# Minibinder mutations against a DUF3768 domain-containing protein

The target was a DUF3768 domain-containing protein from Hyphomicrobiales.

Target sequence: MAPTPGERQRCIQHLNDRLRTHLTGGRVVMTVGVQALGDDQRDVLICAVQGFSDFTSANDPYGEHDFGRVVVNGQGYFFKIDAYGLDYRYQSPDPADEAVTARVMTIMREDEY

Starting binder sequence: GETPKQEARRIYKHLRILFVKVVNGSKKAVKKFKAVAEEFKDVLAEIGLTYDDLLKAVEKYEQ

The two are predicted to dock like this:
């Protein structure tokens, strides 16, 4: 029995939230600008990403929770979550299905985007 | 591959991220947003986003 579009969307949101809040169920990648932070600053950034909750219809129109912006020590950072197929080349054929999806959260300085 | 709607949503995600930079004062992001909106206007129409509406969204940030 195939999920409805709404059920699929809520499943995607849950999987994205799990990766963001628990750092499990996918890969976490940090760009050069994030890796260059001191350990304490990087820890603060990761905690800010884990605690992010400001999803609105304007910044999250599909309700998937796949992108956000946090500010740490005056510097803006993005997190974004991409759901790839298992080869990490193209979008997952079904982002709601973990068996065919390789999820990657990337944390970066906003100026690296 | 990508379906037309999947491609449109991928491009729109790029625009959503650029728009955050636009709102925060990046003039480079305004130019990039407009270039992407123009290049992919037919793709973006698949999910109901028109080029004119996208240009209106960044219009007040063009200074």
């Amino acid at each position: 029995m195939a999920p409805t579009p709404g059920e699929r969307q809520r499943c995607i949101q849950h999987l994205n939230d799990r990766l963001r809040t628990h750092l499990t169920g996918g890969r976490v990648v940090m760009t050069v600008g994030v890796q260059a932070l001191g350990d304490d600053q990087r820890d603060v950034l990761i905690c800010a990403v884990q605690g992010f909750s400001d999803f609105t219809s304007a910044n999250d129109p599909y309700g998937e929770h796949d992108f956000g912006r946090v500010v740490v020590n005056g510097q803006g950072y993005f997190f974004k979550i991409d759901a790839y197929g298992l080869d990490y080349r193209y979008q997952s054929p079904d982002p709601a299905d973990e068996a065919v999806t390789a999820r990657v959260m990337t944390i970066m300085r906003e100026d690296e985007y | 591959g990508e379906t037309p709607k999947q491609e449109a949503r991928r491009i729109y995600k790029h625009l959503r991220i650029l728009f955050v930079k636009v709102v925060n004062g990046s003039k480079k992001a305004v130019k990039k947003f407009k270039a992407v909106a123009e290049e992919f206007k037919d793709v973006l129409a698949e999910i109901g986003l028109t080029y004119d509406d996208l240009l209106k969204a960044v219009e007040k940030y063009e200074q």

All structures and outcomes came from computation, not from laboratory measurement.

## Trial 1: Val30 to Ile

Val30, in the binder's second helix, had no lasting contact with the target. Changing it to Ile left predicted binding about the same, so the starting design remained the baseline. Ile30 made no lasting contact either, which probably explained why its extra carbon mattered so little.

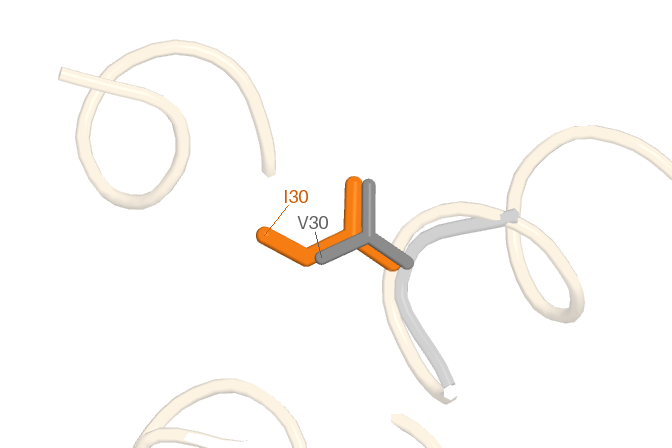
Binder Val30 to Ile, with the old side chain gray and the new one orange; target residues, blue in close-ups, are too distant to appear here. The close-ups each come from a single predicted structure, whose polar contacts are dashed; the text goes by what most predictions agree on, which may be fewer bonds.

## Trial 2: Arg9 to His, Ile17 to Ser and Lys21 to Tyr

Three residues in the binder's first helix changed together. Arg9 had rested against target Tyr62 and formed a salt bridge with target Glu64. Ile17 had sat against the target's Phe67, Phe78 and Tyr113, while Lys21 had touched target Phe78 and hydrogen-bonded to the target backbone at Glu110 and Tyr113.

The variant was a far poorer predicted binder and was dropped. It could not be placed reliably on the target. A small, polar serine would plausibly suit three aromatic rings badly, but the effects of the three mutations could not be separated.

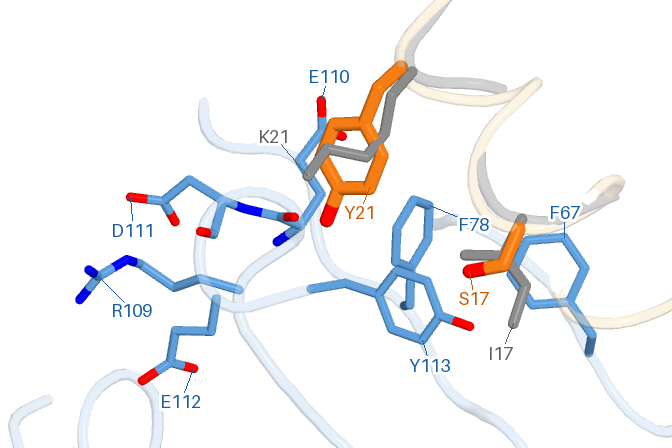
Binder Ile17 to Ser and Lys21 to Tyr, overlaid on the baseline pose near target Phe67, Phe78, Glu110 and Tyr113.

## Trial 3: Ile17 to Val

Binder Ile17, which contacted target Phe67, Phe78 and Tyr113, was shortened by one carbon to Val. This was predicted to diminish binding greatly, and the baseline stood. No dependable binding arrangement emerged. Valine is hydrophobic and branched like isoleucine, so the result suggested that this aromatic cluster required a close match in shape.

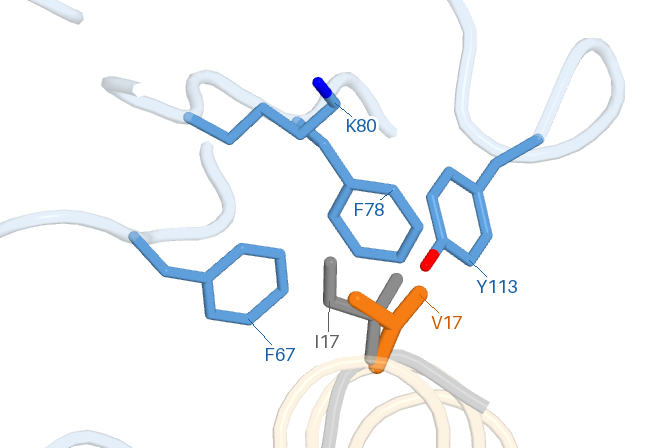
Binder Ile17 to Val beside target Phe67, Phe78, Lys80 and Tyr113.

## Trial 4: Ile17 to Gln

Gln replaced binder Ile17 at its contact with the same three target rings. The mutation was expected to hurt badly and was not kept. The binder's position became uncertain, leaving no new contacts to interpret. A likely difficulty was the cost of taking a polar amide out of water and setting it against a largely nonpolar surface.

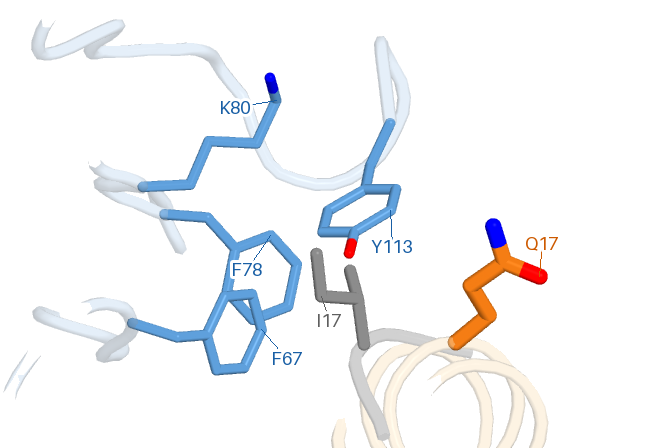
Binder Ile17 to Gln with target Phe67, Phe78, Lys80 and Tyr113.

## Trial 5: Arg9 to Gly

This mutation removed the side chain of binder Arg9, which had lain against target Tyr62 and paired with target Glu64. The result was a poorer predicted binder, so Arg9 stayed.

Gly9 had no persistent target contact, and binder Leu18 also lost touch with target Tyr113. The missing side-chain interactions probably contributed, and glycine's flexibility may have loosened the first helix as well.

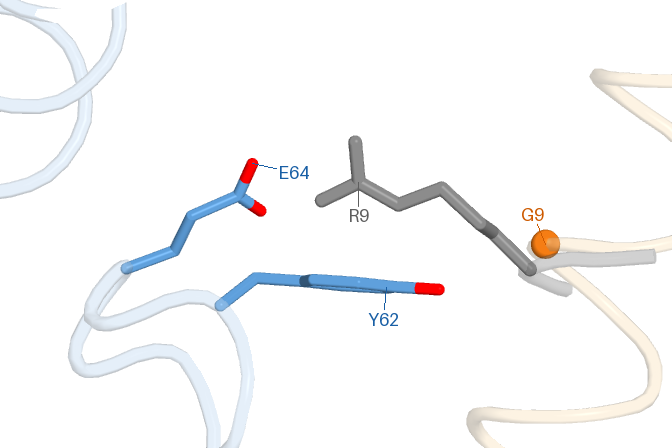
Binder Arg9 to Gly next to target Tyr62 and Glu64.

## Trial 6: Arg10 to Lys

Arg10, in the binder's first helix, only grazed target Gln91, and the change to Lys preserved its positive charge. The mutation was predicted to diminish binding and was discarded.

Lys10 brushed Gln91 just as lightly, while farther along the helix binder Val20 lost its contact with target Arg69. These small differences did not clearly explain the decline.

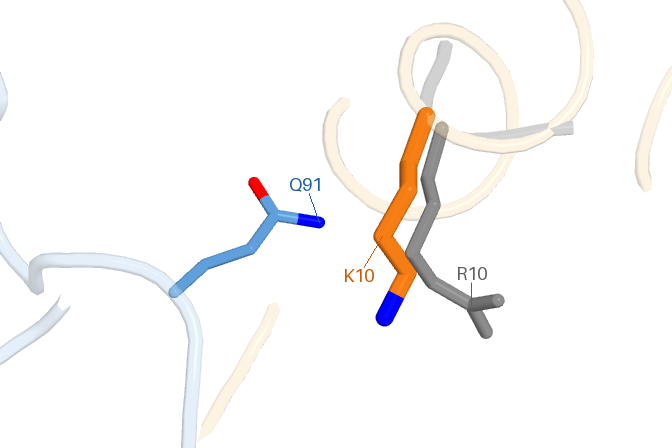
Binder Arg10 to Lys near target Gln91.

## Trial 7: Arg16 to Leu, Ile17 to Met and Lys21 to Phe

All three mutations lay in the binder's first helix. Arg16 had formed a salt bridge with target Asp66, leaned on target Pro61 and hydrogen-bonded to the backbone of target Asn59. Ile17 had met the aromatic cluster, and Lys21 had reached the target's Phe78 and its backbone at Glu110 and Tyr113.

Together the mutations were expected to hurt severely, and the baseline was unchanged. No trustworthy model of the complex resulted. Leu and Phe cannot make the side-chain hydrogen bonds or salt bridges of Arg and Lys, and Met differs from Ile in shape, so any of the three could have contributed.

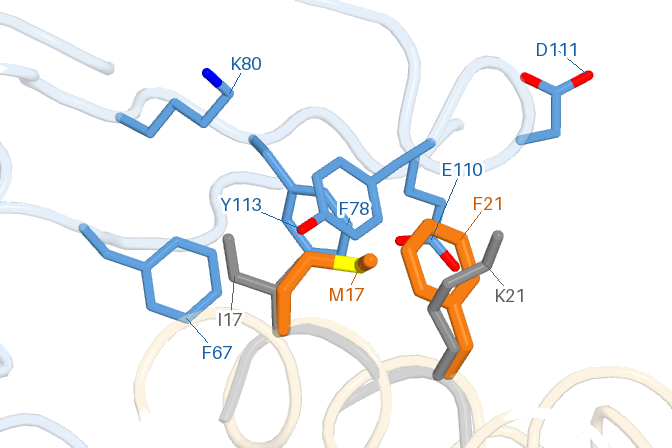
Binder Ile17 to Met and Lys21 to Phe, superimposed on the baseline pose with target Phe67, Phe78, Glu110 and Tyr113.

## Trial 8: Ile17 to Phe

An aromatic Phe took the place of binder Ile17, which had nestled against target Phe67, Phe78 and Tyr113. This made a much poorer predicted binder, and Ile17 was retained. The variant had no well-defined position on the target. Although aromatic rings often pack well together, a large, rigid ring may not have fitted the space available here.

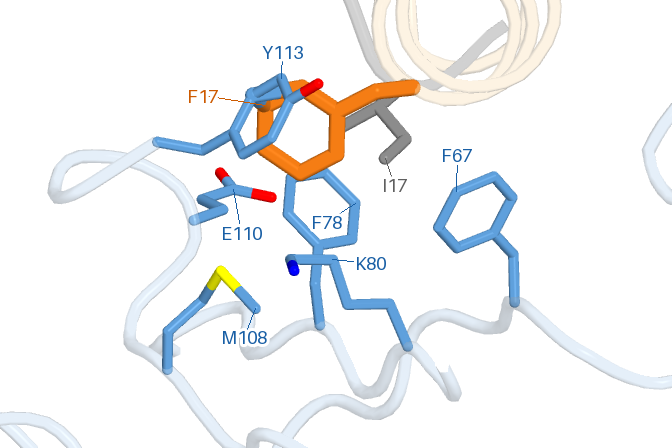
Binder Ile17 to Phe among target Phe67, Phe78, Met108 and Tyr113.

## Trial 9: Phe19 to Lys, Val20 to Ala and Val30 to Ile

Of these three binder residues, only Val20 in the first helix had consistently touched the target, at Phe67, Arg69 and Phe78. Its neighbour Phe19 and the second helix's Val30 had no regular partners there. The combination was predicted to boost binding and became the new baseline.

Ala20 still touched both target phenylalanines but no longer Arg69, while Lys19 and Ile30 stayed out of the interface. Binder Arg16 gained contacts with target Asn59 and Phe67. Binder Lys13 gained a salt bridge to target Glu64, losing one to target Asp82 along with its hydrogen bond to the backbone of target Ile81. A backbone hydrogen bond between binder Gln6 and target Gln91 also disappeared.

The smaller alanine may have let the helix settle differently, or lysine may have suited position 19 better than a hydrophobic ring. Val30 to Ile had been neutral alone, but neither of the other mutations was isolated.

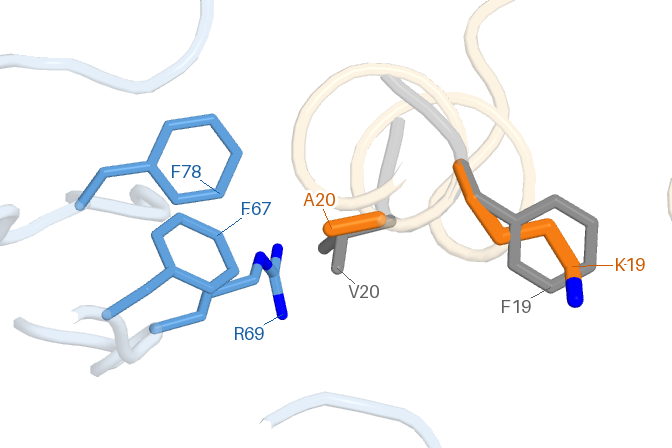
Binder Val20 to Ala and Phe19 to Lys with target Phe67, Arg69 and Phe78.

## Trial 10: Thr50 to Ser

Thr50 lay in a binder loop, without sustained contact with the target. Replacing it with Ser was expected neither to help nor to hurt, and the change was not carried forward. Ser50 also stayed clear of the interface, where the loss of its methyl group presumably went unfelt.

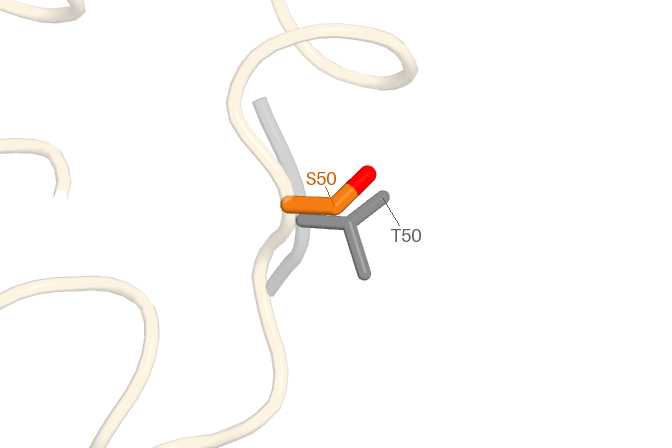
Binder Thr50 to Ser, with no target residue near enough to show.

## Trial 11: Ile17 to Tyr

Binder Ile17, still in contact with target Phe67, Phe78 and Tyr113 in the new baseline, was changed to Tyr. The mutation was predicted to diminish binding sharply and was rejected. No reliable bound arrangement was found. Tyrosine probably shared phenylalanine's problem of fit, with the added burden of a hydroxyl needing a partner.

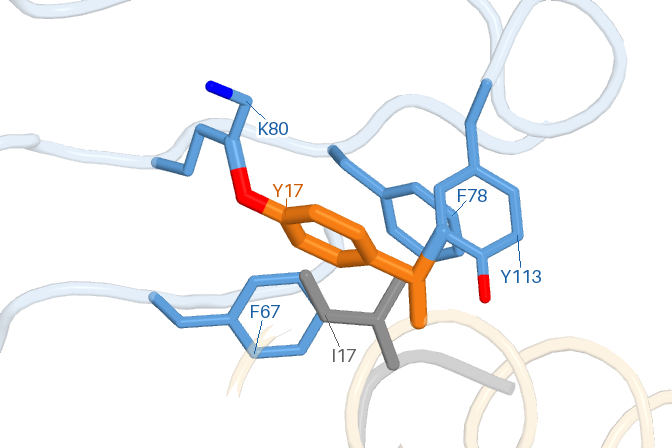
Binder Ile17 to Tyr alongside target Phe67, Phe78, Lys80 and Tyr113.

## Trial 12: Arg9 to Leu, Arg16 to Tyr and Lys21 to Tyr

Three positive residues of the binder's first helix became uncharged. In this baseline Arg9 touched target Tyr62, and Arg16 touched target Asn59 and Phe67 while pairing with target Asp66. Lys21 lay along target Phe78 and hydrogen-bonded to the backbone of target Tyr113.

A far poorer predicted binder resulted, and the baseline held. Its placement was too uncertain to assign contacts. Losing the polar links of Arg16 and Lys21 was a plausible cause, as was the bulk of two tyrosines, but this trial could not single out one mutation.

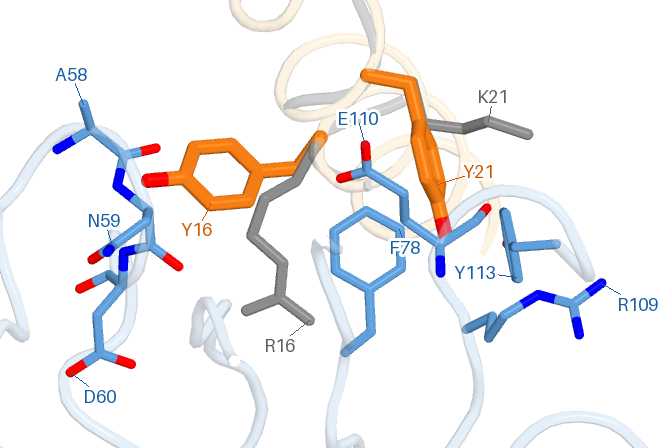
Binder Arg16 to Tyr and Lys21 to Tyr, overlaid on the baseline pose near target Asn59, Phe78, Glu110 and Tyr113.

## Trial 13: Asn24 to His

Asn24, in the binder's first helix, touched target Arg69 and hydrogen-bonded to it. With His there, the design was about as good a predicted binder as the baseline, which kept Asn24. His24 made both interactions too, probably because histidine, like asparagine, can accept a hydrogen bond from arginine.

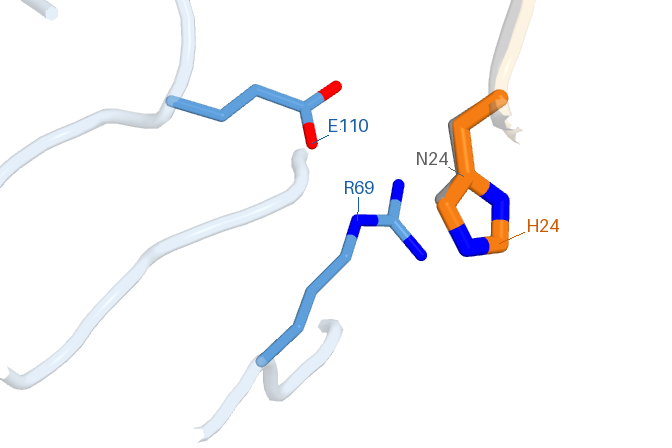
Binder Asn24 to His with target Arg69 and Glu110.

## Trial 14: Arg9 to Leu

Binder Arg9 was changed to Leu on its own. In the baseline it rested on target Tyr62, without the starting design's salt bridge to target Glu64. The mutation was predicted to boost binding greatly and was adopted into the baseline.

Leu9 kept the contact with Tyr62. Binder Lys13 left target Glu64 and regained its links to target Asp82 and the Ile81 backbone. Binder Arg16 shifted its packing from target Asn59 to Pro61, and binder Glu2 lost a hydrogen bond to target Gln91.

Leucine probably offered the tyrosine ring a less flexible, nonpolar partner while supporting the helix, neither of which glycine could do. The result also pointed to the two tyrosine mutations, singly or together, as the trouble in trial 12.

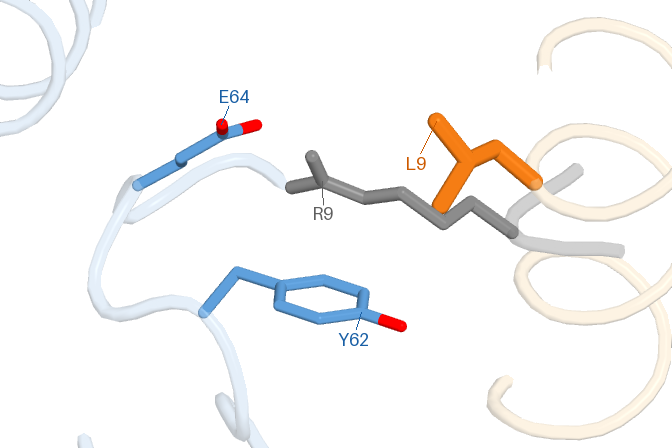
Binder Arg9 to Leu beside target Tyr62 and Glu64.

## Trial 15: Ala57 to Glu

Ala57, in the binder's third helix, had no stable contact with the target. Its mutation to Glu was expected to help, and the variant became the baseline. Glu57 did not engage the target either, so the contacts did not explain the gain.

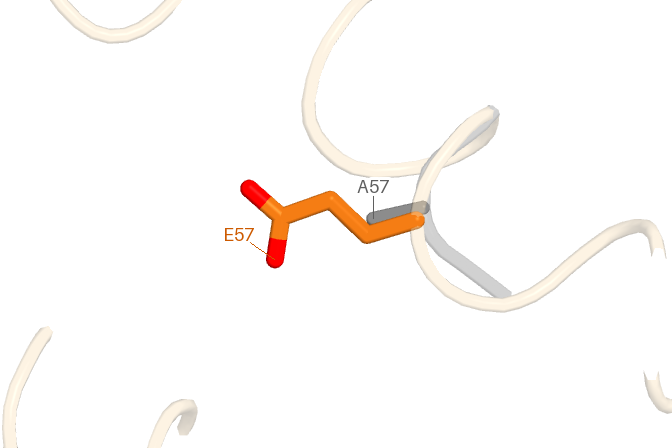
Binder Ala57 to Glu, too far from the target for any of its residues to appear.

## Trial 16: Ile17 to Tyr

Tyr again replaced binder Ile17 against target Phe67, Phe78 and Tyr113, this time in a baseline carrying Leu9 and Glu57. The mutation was expected to hurt greatly and was not kept. Once more the binder could not be positioned with confidence, suggesting that gains elsewhere could not offset a mismatch at this site.

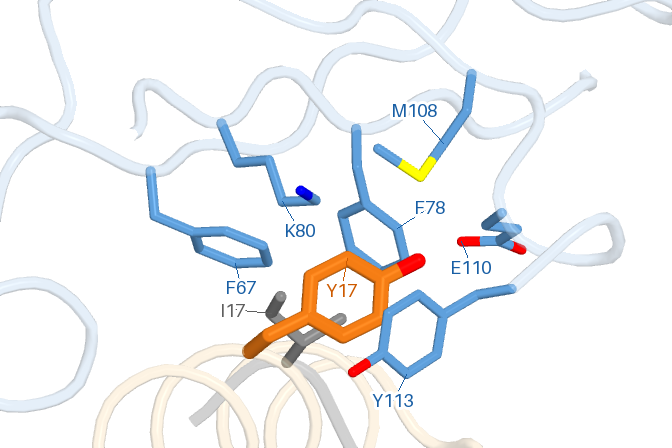
Binder Ile17 to Tyr near target Phe67, Phe78, Met108 and Tyr113.

## The final design

The best design was the baseline from trial 15, a far better predicted binder than the start, with a confidently modelled interface. It carried Arg9 to Leu, Phe19 to Lys, Val20 to Ala, Val30 to Ile and Ala57 to Glu.

Final binder sequence: GETPKQEALRIYKHLRILKAKVVNGSKKAIKKFKAVAEEFKDVLAEIGLTYDDLLKEVEKYEQ

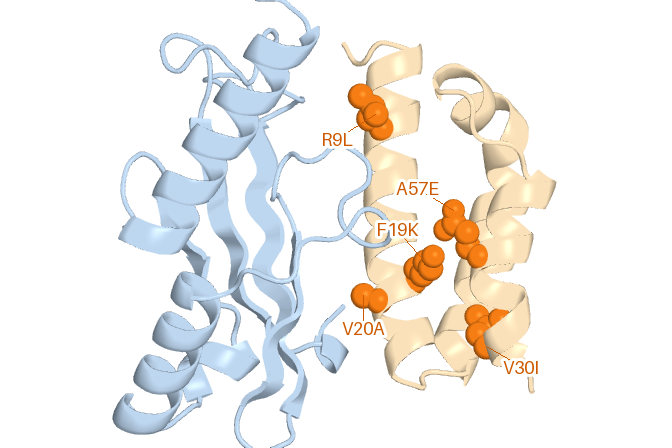
The whole final complex, with the target pale blue, the binder pale orange and the side chains that differ from the start as orange spheres.

## What the predictions favored

The predictions favored an interface carried by the binder's first helix, with Ile17 against target Phe67, Phe78 and Tyr113. Smaller, polar and aromatic replacements there were all predicted to diminish binding greatly. Nonpolar Leu was preferred at binder position 9, joining binder Tyr12 on target Tyr62. A small Ala at position 20 sufficed against the target phenylalanines, although its own contribution was not isolated.

Around these contacts, the favored design kept positive side chains: Lys13 for target Asp66 and Asp82, Arg16 for target Asp66, and Lys21 for the target backbone at Glu110 and Tyr113. Binder His14 hydrogen-bonded to target Tyr113, and either Asn or His at position 24 served target Arg69.

The predictions argued most strongly against replacing binder Ile17, and also against Gly at position 9 and Lys at position 10. Hydrophobic or aromatic replacements for binder Arg16 and Lys21 looked risky, though they were tested only in combinations.